Mutating a helical minibinder against carbamoyl-phosphate synthase

The target comes from a Bacillales glutamine-hydrolyzing carbamoyl-phosphate synthase: MKIPSTGAIIATIADKDKEEAAALLKGFHKLGYKIVATGGTAAALQEVGLDVTTINKLSEGTPNILDMIRTGEANFVFNTLTKGKTPQRDGFRIRREAVENGVVCMTSLDTVRELLTMLETINFSSEAMPV

The starting binder has 64 residues: SDLIEEIKEEFLSVLRLFDIVLELMKEKNLSPEKARKVLRIMLRLLRRQMKEVERIEEEMRRRQ

The binder's two helices cover a hydrophobic patch that includes target F76, V104, L115, M118 and I122, bordered by the target's charged R95, R96 and E114. All structures here are predicted, and each verdict on binding comes from scoring their interfaces, not from measurement. Every variant is built from and compared with the reference, the best design so far.

The first variant carries E10N and S13A. Binder E10 forms a salt bridge with target R95, and S13 hydrogen-bonds to the backbone of target C105. The ranking hardly moves, and the reference stays. Both new residues only graze their partners, suggesting that these polar contacts are dispensable.

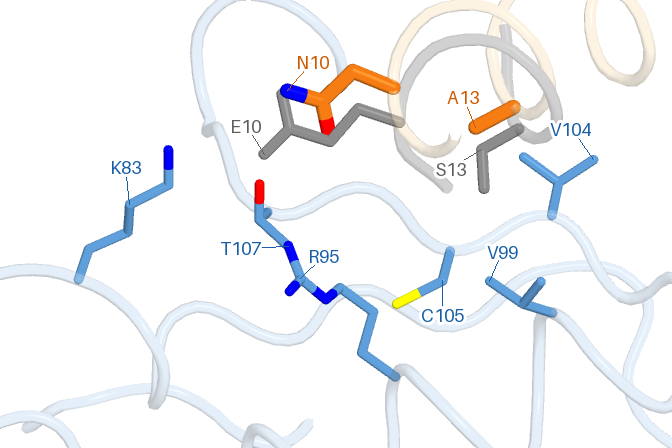
S13A and E10N near target R95 and C105, with old side chains gray, new ones orange and target residues blue. Each close-up shows one of several predicted models, with close polar atoms joined by dashes; a bond that most other predictions lack is treated as absent in the text.

Next come E5Q, V21G and M25S. Binder E5 has no steady partner, while V21 rests on target M118 and M25 on target I122. This variant ranks far worse. Glycine and serine scarcely reach the target helix, so lost hydrophobic packing is a likely cause.

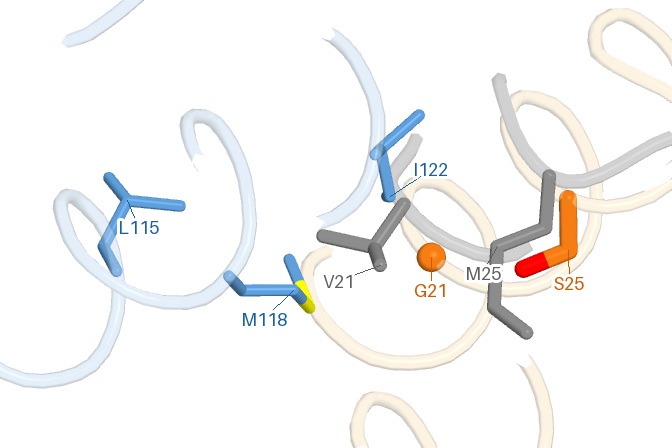
V21G and M25S beside target M118 and I122.

V21M, I41F and M42F enlarge three residues around target M118, of which I41 also touches target E114 and T117. The set is predicted to be very harmful. F41 reaches target L115, but binder L17, M25 and V38 each lose a contact, as though the added bulk pushes them away.

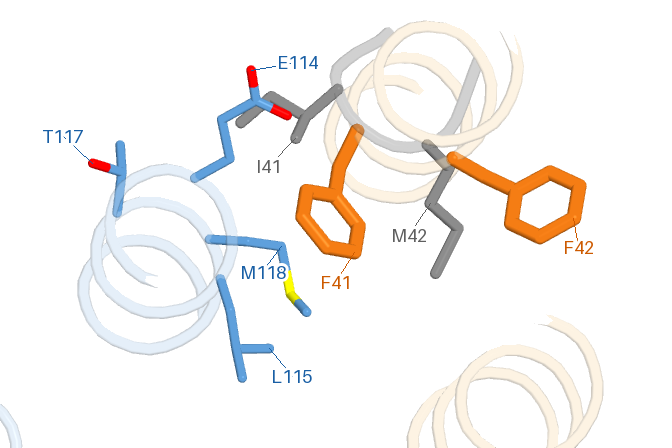
I41F and M42F near target E114, L115 and M118.

L12E, L17K and L24V replace leucines that respectively graze target V99, cover target V104 and L115, and meet target I3 and I122. The result ranks far worse, with no reliable placement of the binder. Burying lysine's charge in the hydrophobic patch is one plausible cost.

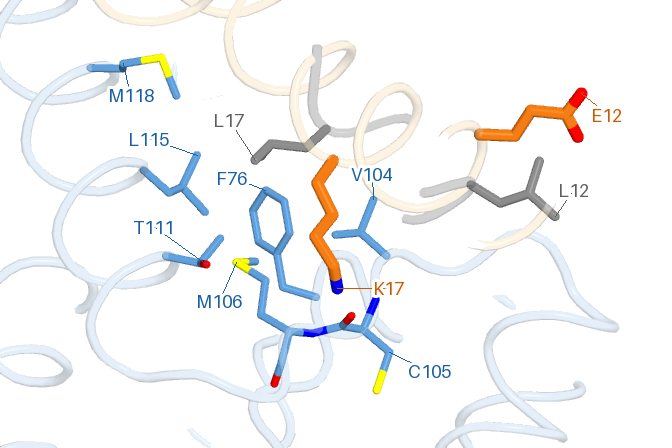
L17K and L12E laid onto the earlier design's pose, with target V104, M106 and L115.

K28L and K37Q remove two lysines, one lying against target I122, the other skimming target T117 and T121. The pair is predicted to be very harmful. The binder's position becomes uncertain, which the modest original contacts do not explain.

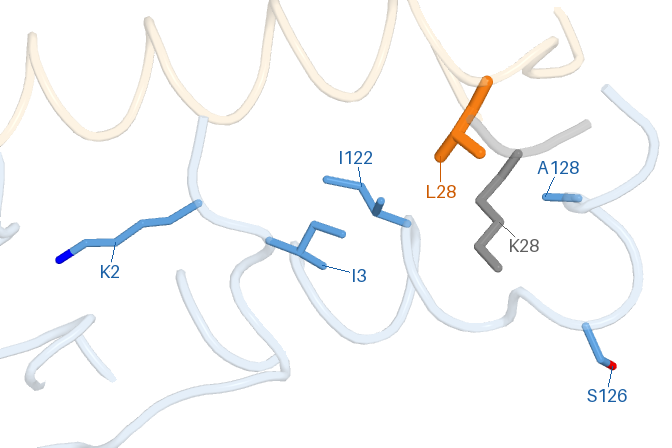
K28L near target I3 and I122.

L17I reshapes the side chain on target V104 and L115, while V38A trims the one on target M118 and T121. Together they rank far worse. I17 meets target V104 and M106, but A38 hardly reaches target M118, possibly leaving the second helix poorly supported.

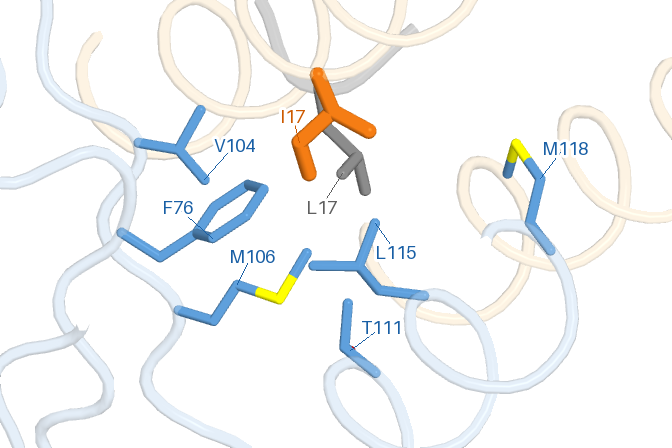
L17I among target V104, M106 and L115.

Another variant combines S13M, at the hydrogen bond to target C105, with L24F, on target I3 and I122, and I41W, on target E114, T117 and M118. It ranks far worse. All three new residues find contacts, yet the binder shifts and its L45 leaves target T111 and E114. The larger groups probably do not fit the original arrangement.

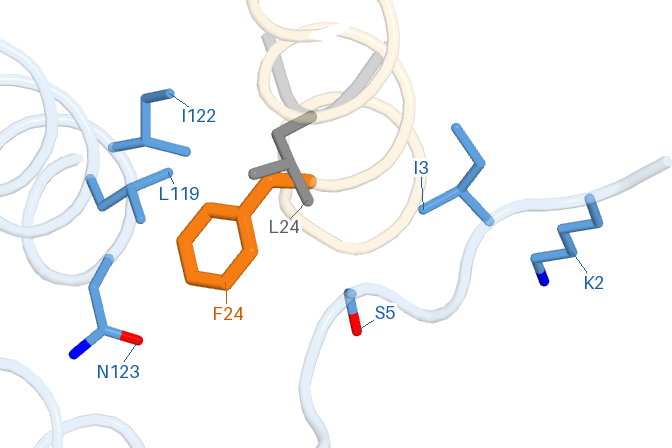
L24F beside target I3, L119 and I122.

S13A and L17I now appear together, altering the contacts with target C105 and with target V104 and L115. This variant ranks better and becomes the reference. A13 makes only light contact, I17 lies on target V104 and M106, and binder E6 gains a salt bridge to target K83. Isoleucine, branched nearer the backbone, may suit this surface, although neither mutation is tested alone. V38A now looks the likelier cause of the earlier setback with L17I.

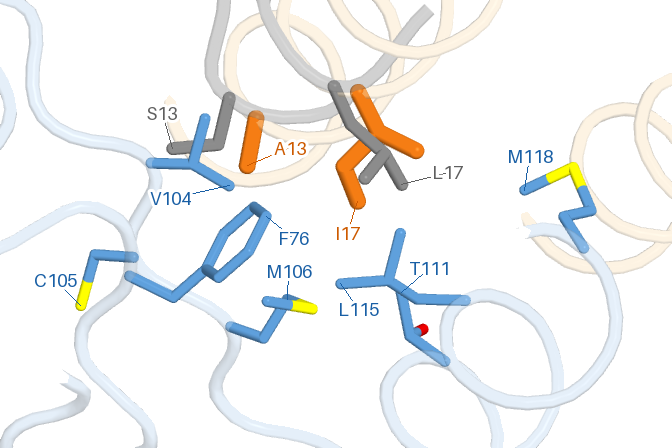
L17I and S13A with target V104, C105 and M106.

E9V, A13I and I20H follow. Binder E9 pairs with target R95 and touches target V99, A13 skims target V104 and C105, and I20 rests on target F76. The combination is predicted to be harmful. H20 adds a hydrogen bond to target Y33, but the salt bridges from binder positions 6 and 9 disappear, perhaps outweighing the gain.

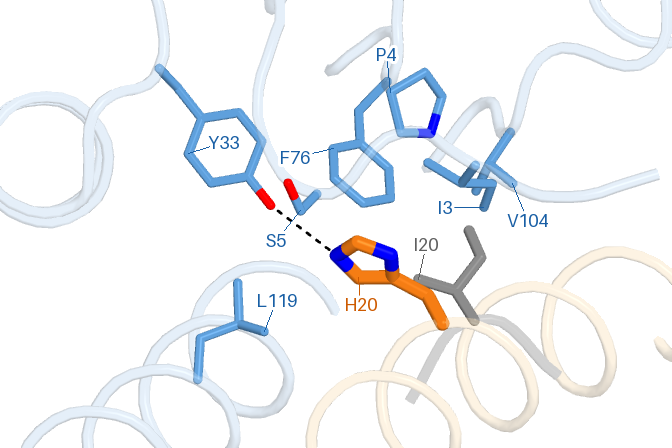
I20H near target I3, Y33 and F76.

V21Y and V38T change two valines on target M118, the second also touching target T121. They rank far worse, and no dependable complex emerges. Tyrosine may be too large here, and threonine brings a hydroxyl to a largely nonpolar contact.

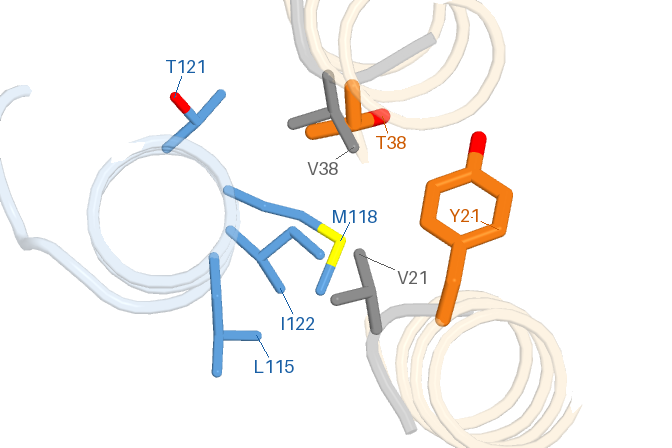
V38T and V21Y with target M118, T121 and I122.

E9T and D19G remove acidic residues, one paired with target R95 and one against target M1. They are predicted to be harmless but are not kept. T9 still touches target R95 without a salt bridge, so that charge pair appears optional.

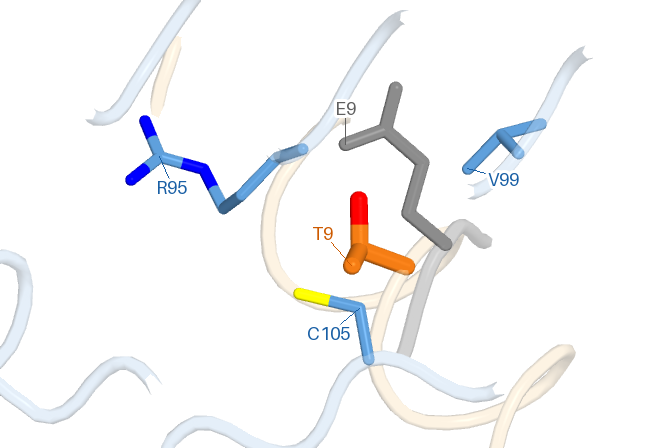
E9T beside target R95 and V99.

E9Y replaces the same glutamate, while I17L restores leucine where isoleucine meets target V104 and M106. The variant ranks far worse. Y9 spreads over target R95, R96 and V99, and L17 regains target L115, but binder I20 loses target F76. Either mutation could be unseating the first helix.

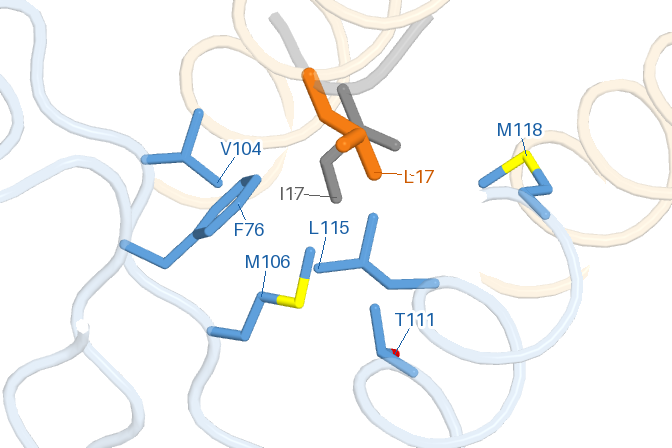
I17L among target F76, V104, M106 and L115.

K34L and K37E exchange two lysines that lean on target T121. The prediction is that this is harmful. L34 keeps that contact and adds target S125, whereas E37 has no steady partner. Lost packing or the altered charge may be responsible.

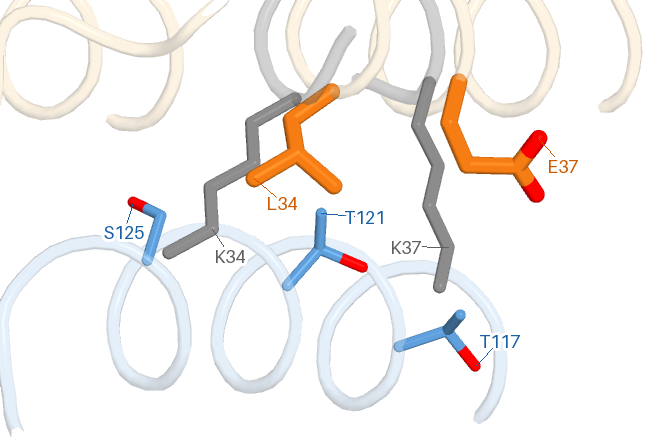
K34L and K37E near target T121 and S125.

E9D shortens the partner of target R95, R16Q replaces an arginine on target G102 and V104, and L24M alters the contact with target I122 and F124. The trio ranks better and is carried into the new reference. D9 pairs with both target R95 and R96, Q16 retains target V104, and M24 lies against target L119 and I122. Binder E5 also gains a salt bridge to target R96. Better charge pairing and methionine's flexibility may both contribute.

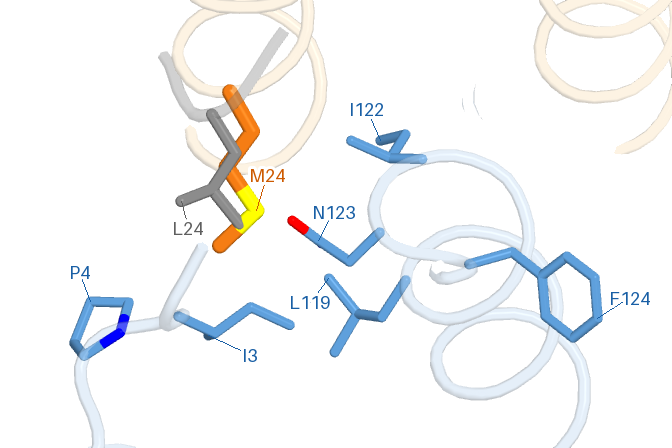
L24M with target L119, I122 and F124.

V21Y and M24F introduce rings where valine touches target M118 and I122 and methionine touches target L119 and I122. This ranks far worse, and the binder cannot be placed with confidence. Both variants containing Y21 behave this way, which suggests crowding there.

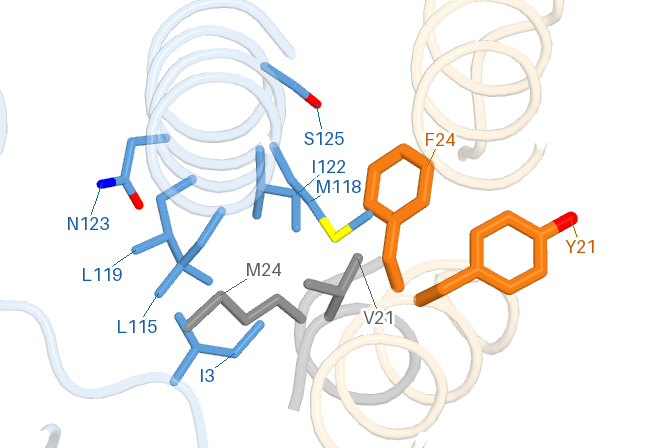
M24F and V21Y near target M118, L119 and I122.

D2E, L12H and V38I change residues that respectively graze target R95, rest on target V99, and cover target M118 and T121. The ranking is about level, so the reference stands. E2 reaches target F92, H12 loosens from target V99, and I38 adds target I122. Position 38 apparently accepts a slightly larger hydrophobic group.

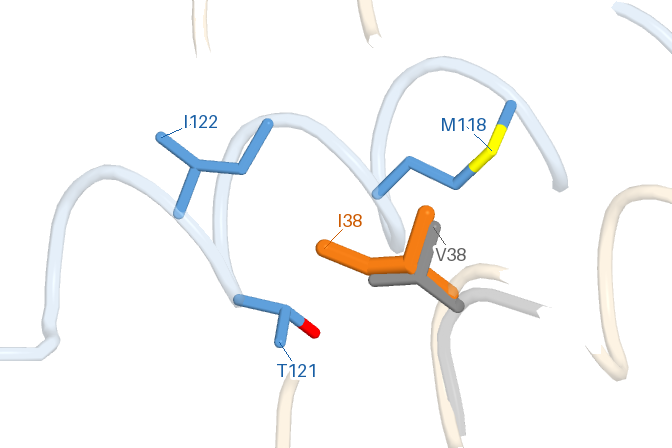
V38I against target M118, T121 and I122.

A13Y and I17Y enlarge residues along target V104 to M106, and R48K replaces a hydrogen-bond donor to target T111. These mutations are predicted to be very harmful. The modelled complex is unreliable, plausibly because two tyrosines cannot fit where the helix runs close to the target strand.

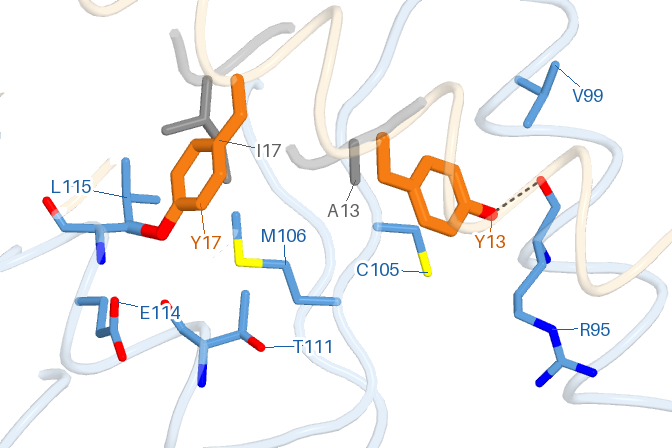
I17Y and A13Y with target C105, M106 and L115.

E10N, N29Q and L45F come next. Binder E10 engages target K83 and T107, N29 has no steady partner, and L45 sits on target T111 and E114. The variant ranks worse. F45 adds target M106 and M118, but N10 loses the salt bridge and hydrogen bond, and binder L12 and K34 lose contacts. The ring's extra packing may not repay these losses.

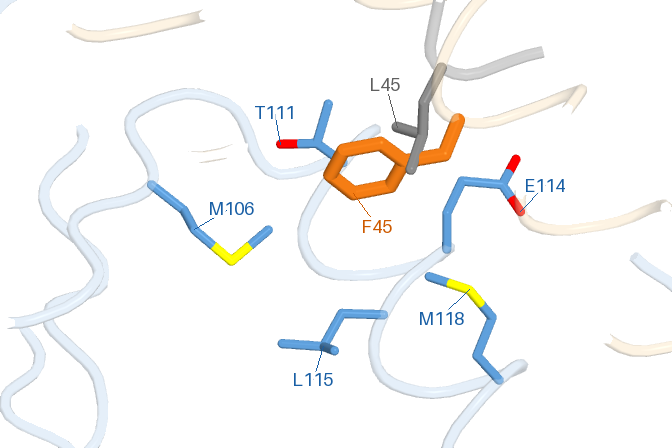
L45F among target M106, T111, E114 and M118.

E6A removes a salt bridge to target K83, M24L restores leucine at the contact with target L119 and I122, and E33R changes a residue without a steady partner. The set is predicted to be harmless and is not adopted. L24 touches target I3 and I122, while A6 only skims target R95. Neither M24 nor the E6 bridge seems essential.

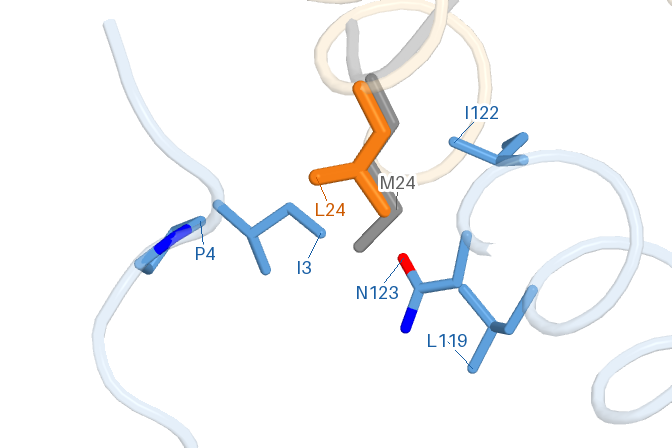
M24L near target I3, L119 and I122.

The best design carries E9D, S13A, R16Q, L17I and L24M. It ranks far better than the start and has a confidently predicted interface: SDLIEEIKDEFLAVLQIFDIVLEMMKEKNLSPEKARKVLRIMLRLLRRQMKEVERIEEEMRRRQ

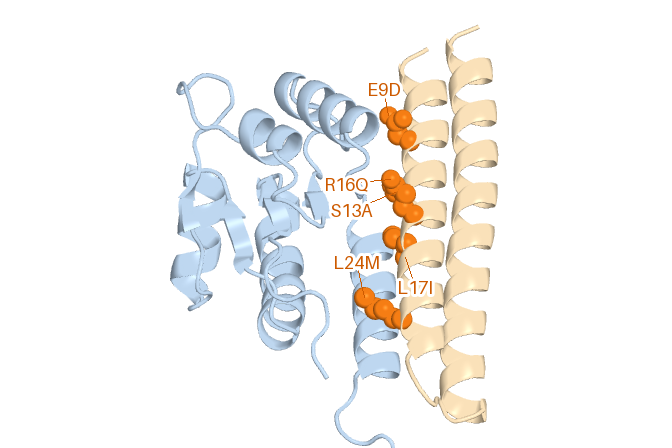
The final complex, with the target pale blue, the binder pale orange and the mutated side chains as orange spheres.

The predictions favor a closely fitted, nonaromatic hydrophobic core. On the binder, this means I17 against target V104 and M106, with a small residue at 13, and I20 on target F76. Along target M118 to I122, they favor V21, M25, methionine or leucine at 24, and valine or isoleucine at 38, with I41 and L45 continuing toward target T111. At the rim, the best design sets acidic residues against target K83, R95 and R96 and keeps binder R44 against target E114, though several of the acidic bridges appear dispensable.

The changes to avoid are those seen in poorly ranked variants: aromatic rings in the core, a charge at 17, smaller residues at 21, 25 or 38, and replacement of the lysines at 28, 34 and 37. Because the mutations come in groups, each of these preferences remains an inference.